The surface our binder covers is a stretch of beta strands on CyaY, an iron-sulfur cluster assembly protein from Paraferrimonas. A tryptophan sits there among small side chains and a histidine, with a helical leucine and a loop arginine nearby. The binder is a helical miniprotein of 70 residues. Every complex we will discuss is a model, and every binding outcome is a prediction drawn from it, with nothing measured.

Here is the target: MTDSEFHQVADDFMNRVEHAIDSNELDIDVDRSGNVMTLEFDDGGQLVLNKQEPLHELWLASKLGASHYQYRGDNKDWFDERNQITLDVVLIDMVDKLSGEALDLS

And here is the starting binder: PSLAARFRAERADESAVRALEDGGHLDDPAEILAAPEGLKRFIRVLVGDDDEAFRRMTRVLDRYVRRLRQ

Here is the predicted structure of the unmutated complex.
Amino acid sequence: MTDSEFHQVADDFMNRVEHAIDSNELDIDVDRSGNVMTLEFDDGGQLVLNKQEPLHELWLASKLGASHYQYRGDNKDWFDERNQITLDVVLIDMVDKLSGEALDLS
Amino acid sequence: PSLAARFRAERADESAVRALEDGGHLDDPAEILAAPEGLKRFIRVLVGDDDEAFRRMTRVLDRYVRRLRQ
């Protein structure tokens, strides 16, 4: 995977997240600056999703925990090899726990 | 010693250390060296507004990175 390909698939995922928040009018403030996407919730809590270009990974953190994901071209998803789970599932779960909002990434 | 062990020796925030460890962010020195700024951002998120916890952990991380680069 080239750096350009990495940014394409990573930005596509971040665009999906932002679109889902906007289209469902979720009460979540989205900020995107460079490689960092931040979701801020009503109580001031934050979830951060970072592009880690040297590793071609997406990194996720909130007060609930941290994890990292590699892109799987065949599945067209982001996968955590350590915990055997997709980024979609973990992100949906974190947004639910941090805000009560239902993030629909379909 | 691993970065996780160094954090614990300096009595870093155990909840934050466990979160990073469970996420696999503390396992591979090469990965830590590739993205140390990303780890600092995660430390901030995990310790929240606790500036003392943040400074303690980032001091340990900075020393660790410096030693690996020498």

Substitutions are always in the binder, and each candidate is compared with the parent sequence, meaning the best design so far.

## Candidate 1: F42→V

We begin in the binder's fourth helix with F42→V. The phenylalanine lies against target residues W59, L60, A61 and A66. Computed binding goes up, and this becomes the parent sequence. Valine keeps only W59 and A61, while binder G24 gains a backbone hydrogen bond to target H68 and binder H25 lets go of target S67. Perhaps the ring is bulkier than this spot comfortably allows.

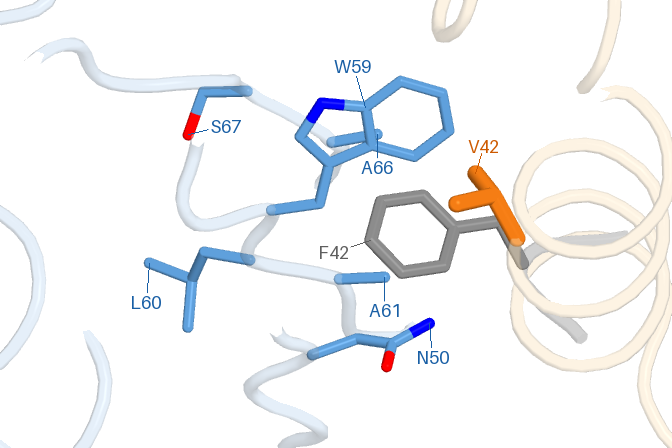
F42→V, with the old side chain in gray, the new one in orange, and target residues including W59, L60, A61 and A66 in blue. The close-ups each come from a single predicted structure, whose polar contacts are dashed; the discussion ignores those that don't recur across predictions.

## Candidate 2: A19→G

A19→G removes a methyl group from the second helix, where alanine just grazes target G65 and A66. The candidate scores below the parent sequence and is set aside. Only a faint contact with A66 remains. Since glycine tends to destabilize helices, the cost may lie in the binder's own shape.

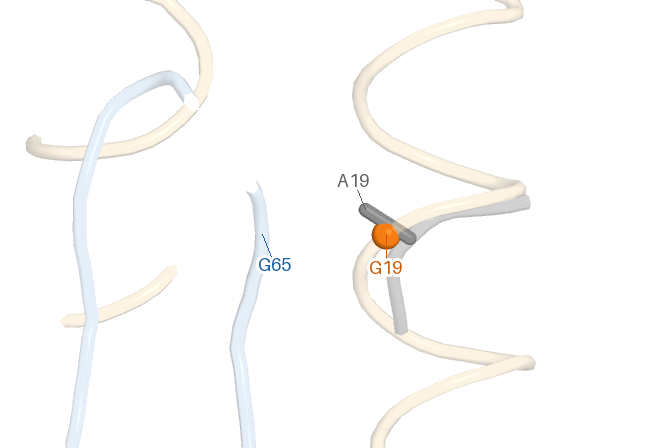
A19→G near target G65.

## Candidate 3: D22→E

Further along that helix, D22→E lengthens an acidic residue that makes backbone hydrogen bonds to target R82 and N83. Computed binding holds about level, so we keep aspartate. Both bonds persist, presumably because they depend little on side-chain length.

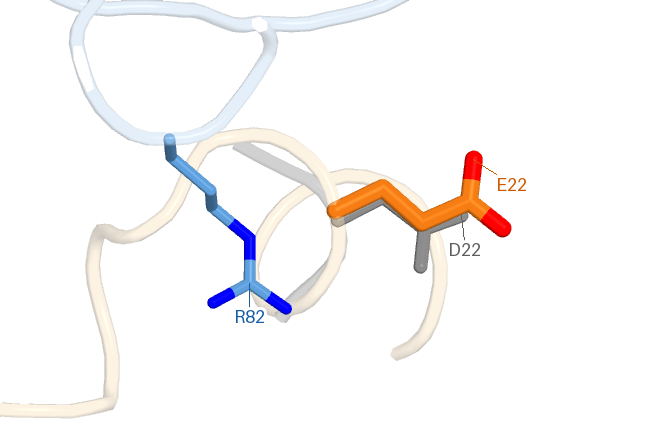
D22→E beside target R82.

## Candidate 4: G23→V

Next door, G23→V puts a branched side chain on a glycine whose backbone bonds to target H68. The modelled interaction gets much weaker, and glycine stays. Valine keeps that bond and touches target A66, but its neighbours rearrange: binder H25 gains a hydrogen bond to target E57, binder G24 loses its bond to H68, and binder A35 leaves target W59. The added bulk probably disturbs how the binder sits.

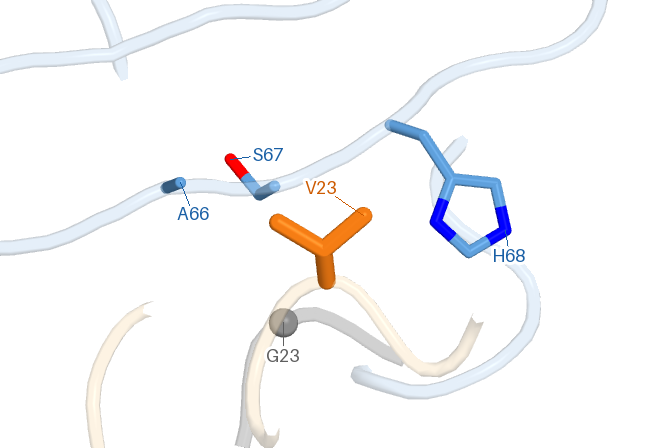
G23→V with target A66, S67 and H68.

## Candidate 5: V45→T

In the fourth helix, V45→T alters a valine resting on target V48, A61 and S62. Computed binding goes down, so valine remains. Threonine still meets A61 and S62 but loses V48. The two side chains have similar shapes, which suggests that this greasy patch prefers a methyl to a hydroxyl.

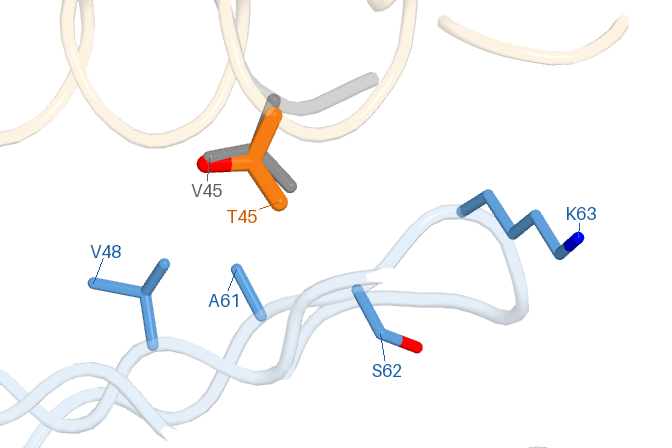
V45→T among target V48, A61, S62 and K63.

## Candidate 6: A35→L

A35→L enlarges a loop alanine that touches target W59. This one scores below the parent sequence and is dropped. Leucine reaches target Q52, P54 and L55 as well as W59, yet binder A34 loses L55 and binder L39 loses W59. It seems to make its new contacts by displacing its neighbours.

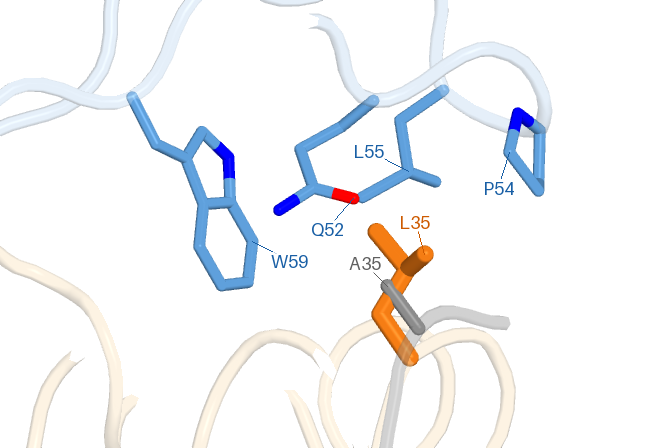
A35→L with target Q52, P54, L55 and W59.

## Candidate 7: E31→N + R41→I

Now take a pair, E31→N + R41→I. The glutamate, in the third helix, leans on target L55 close to the similarly charged target E57; the arginine, in the fourth, lies against target V36. The modelled interaction gets stronger, and both substitutions go forward.

Asparagine keeps L55, while isoleucine only brushes target V36, V48 and N50. Binder H25 regains target S67, and binder G24 gives up its bond to target H68. Relief of charge repulsion is a plausible reason, but we cannot assign the gain to either substitution alone.

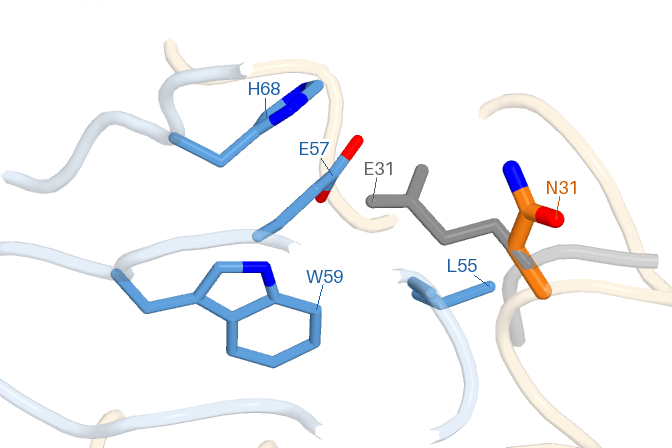
E31→N with target L55, E57, W59 and H68.

## Candidate 8: H25→F

H25→F exchanges rings at a loop position nestled against target W59, A66, S67 and H68. The candidate scores above the parent sequence and replaces it. Phenylalanine touches the same residues, so the likely difference is the quality of the fit, with a larger, less polar ring against the target's aromatic side chains.

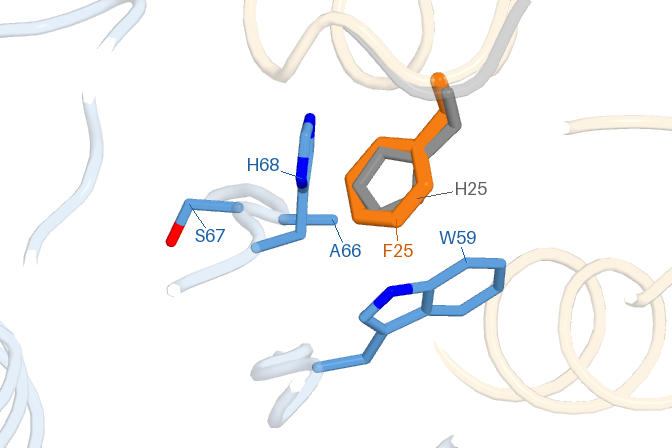
H25→F among target W59, A66, S67 and H68.

## Candidate 9: D27→E

In the same loop, D27→E extends the aspartate that forms a salt bridge with target R82. There is little change in computed binding, and aspartate stays. Glutamate makes the bridge too; the flexible arginine can probably accommodate either length.

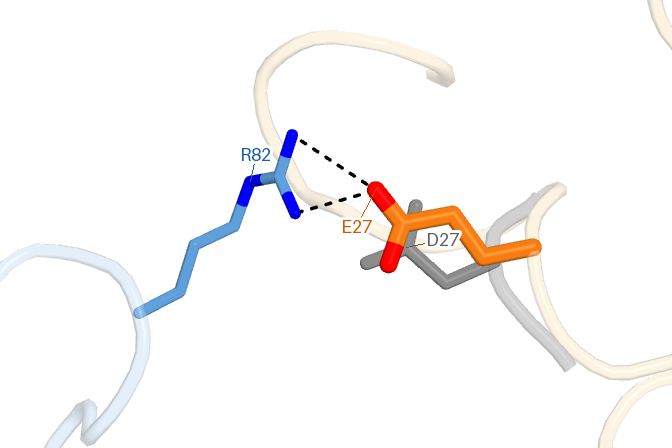
D27→E beside target R82.

## Candidate 10: G24→S

G24→S adds a small polar side chain to a loop glycine that only skims target H68 and R82. Computed binding goes down sharply, so we keep glycine. Yet serine rests against R82 and hydrogen-bonds to it. These contacts do not explain the loss.

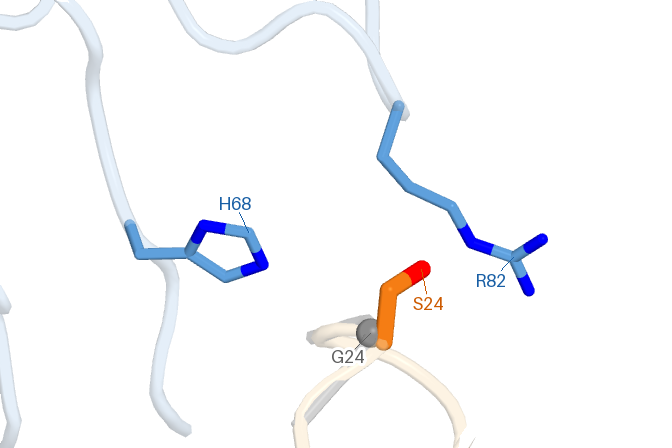
G24→S with target H68 and R82.

## Candidate 11: F25→S

F25→S takes away the ring lying against target W59, A66, S67 and H68. The result scores far below the parent sequence and is discarded. Serine reaches only W59, and binder A34 and A35 lose target L55 and W59, respectively. The ring apparently both fills this site and helps seat the residues nearby.

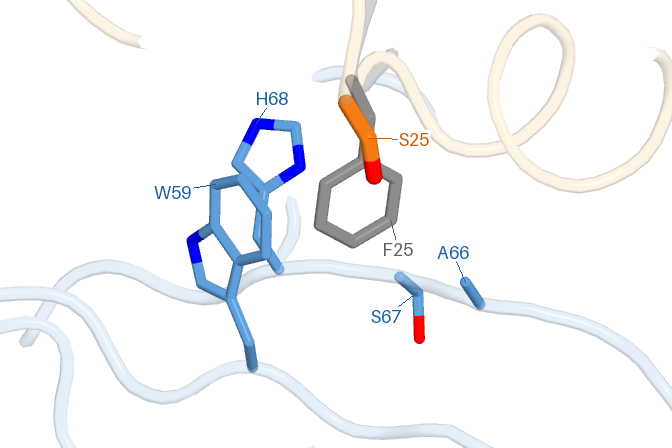
F25→S with target W59, A66, S67 and H68.

## Candidate 12: D22→E

D22→E comes up again, now in a parent sequence where the aspartate's backbone bond is to target R82 alone. The modelled interaction is essentially unchanged, and the substitution is not kept. The bond survives, again suggesting that length matters little here.

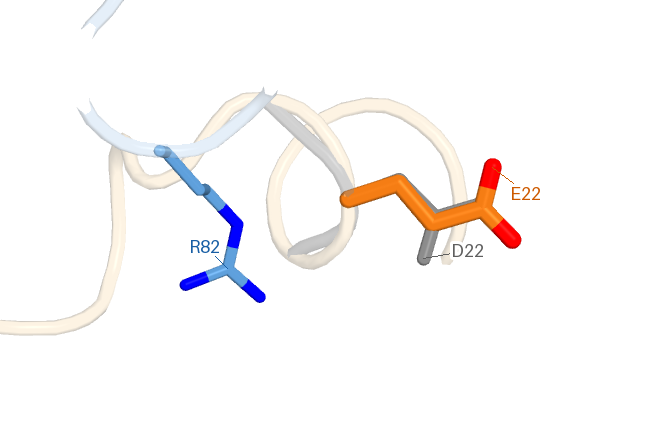
D22→E next to target R82.

## Candidate 13: E21→D + L46→K

E21→D + L46→K changes two helices. The glutamate, in the second, makes a backbone hydrogen bond to target R82, and the leucine, in the fourth, covers target G65. Computed binding goes down steeply, and neither substitution is retained. The binder cannot be placed reliably, so we have no new contacts to read. Lysine may bring charge into a close-packed spot, or aspartate may weaken its helix; the pair leaves that open.

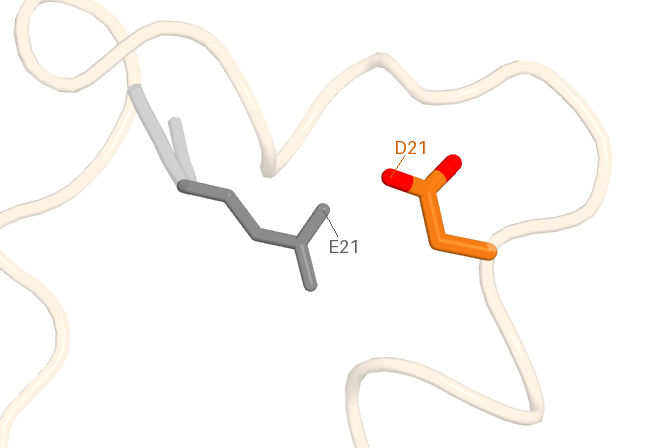
E21→D, with the variant laid onto the pose of the parent sequence and no target residue close enough to draw.

## Candidate 14: F25→R

F25→R puts a long, charged side chain where phenylalanine meets target W59, A66, S67 and H68. The modelled interaction gets far weaker, and phenylalanine stays. Arginine forms a salt bridge with target E57, hydrogen-bonds to H68 and still touches both rings, but it loses A66 and S67. Those polar bonds probably cannot repay the lost fit and the cost of drawing a charge out of water.

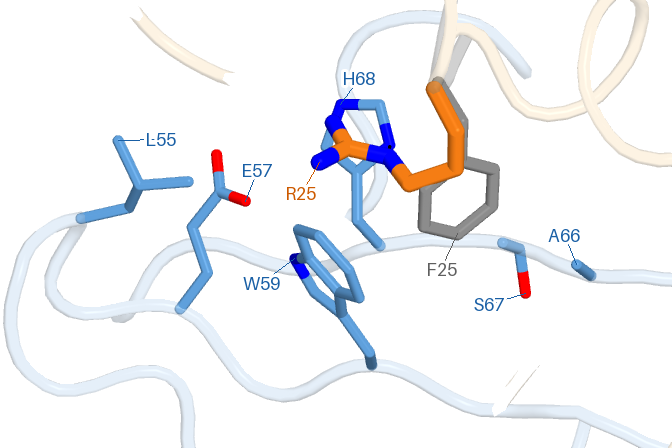
F25→R with target residues including E57, W59, A66 and H68.

## Candidate 15: G24→Y

G24→Y places a large ring on the loop glycine that lightly contacts target H68 and R82. It scores about level with the parent sequence, which we keep. Tyrosine makes a backbone bond to H68 and lies against target R82 and N83, while binder E21 and D22 lose their backbone bonds to R82. Gains and losses may cancel. Size alone, then, is unlikely to explain the serine result.

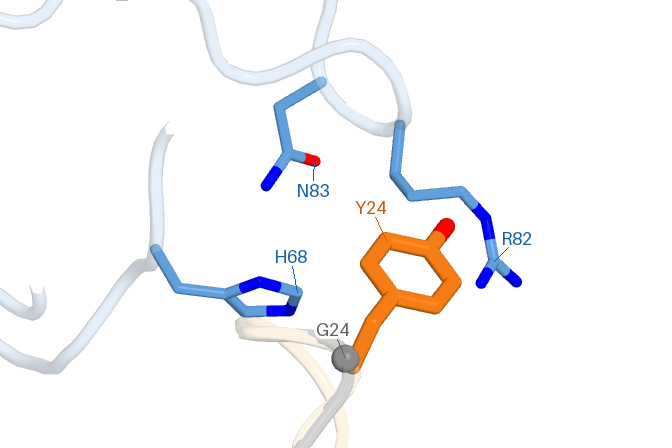
G24→Y with target H68, R82 and N83.

## Candidate 16: D22→R

D22→R reverses the charge of the second-helix aspartate whose backbone bonds to target R82. Computed binding hardly moves, and the parent sequence stands. The bond remains with arginine, as it does with glutamate, so this position appears to contribute mainly through its backbone.

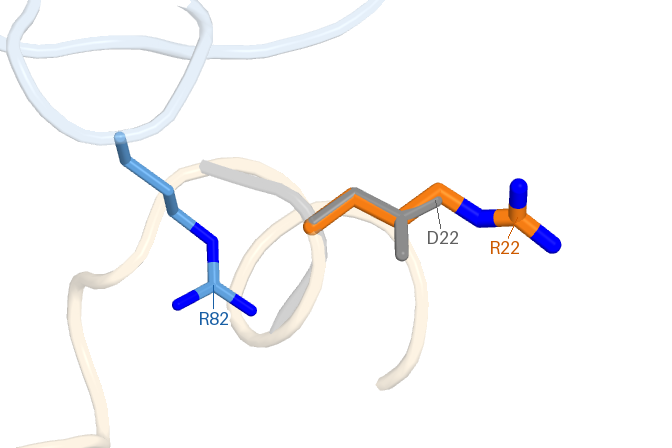
D22→R beside target R82.

## Candidate 17: N31→E + V42→Q

N31→E + V42→Q restores glutamate where asparagine touches target L55, and replaces the valine lying on target W59 and A61. The modelled interaction stays about the same, so neither is carried forward. Glutamate only grazes L55. Glutamine keeps W59, loses A61, and hydrogen-bonds to target N50 and the backbone of target L60. Both substitutions could be neutral, or one could offset the other.

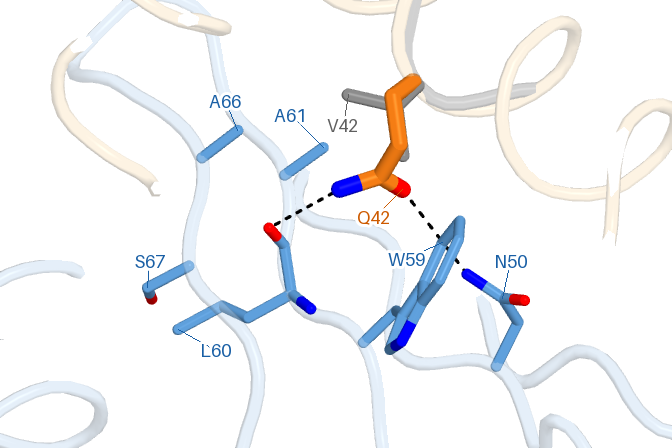
V42→Q with target residues including N50, W59, L60 and A61.

## What this surface favors

The best design overall is candidate 8, carrying H25→F + E31→N + R41→I + F42→V. It scores far above the starting binder, and its interface is predicted with confidence.

Its sequence is: PSLAARFRAERADESAVRALEDGGFLDDPANILAAPEGLKIVIRVLVGDDDEAFRRMTRVLDRYVRRLRQ

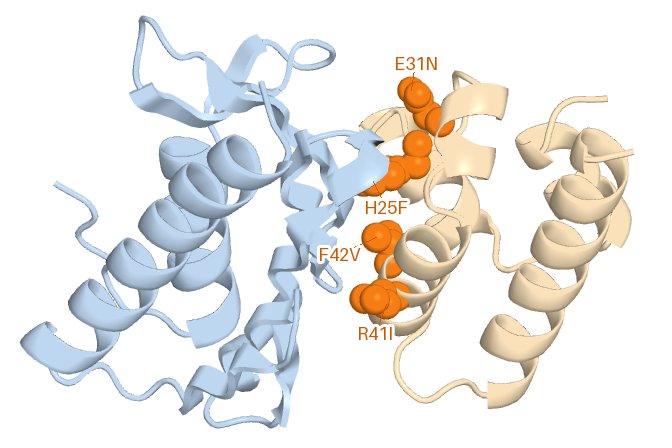
The whole final complex, with the target in pale blue, the binder in pale orange, and side chains that differ from the start as orange spheres.

So what does this target want? The predictions favor a nonpolar aromatic ring at binder position 25, against target W59, A66, S67 and H68; serine and arginine both fare far worse. Around it they favor compact side chains: valine over phenylalanine at 42, valine over threonine at 45, and alanine over leucine at 35. Glutamine may also serve at 42, though it appears only in a pair. Binder A34, L39 and L46 extend the packing over target L55, W59 and G65, respectively. Binder N31 and I41 are favored together, with their separate contributions unknown.

At the polar edge, the models accept either acid at binder position 27 for the salt bridge to target R82. Binder positions 21 to 23 supply backbone hydrogen bonds, with 22 tolerating either charge and 23 favoring glycine over valine. The predictions argue against glycine at 19, serine at 24, and aspartate at 21 combined with lysine at 46. Above all, they favor side chains that fit without unseating their neighbours, since extra contacts alone do not reliably raise computed binding on this surface.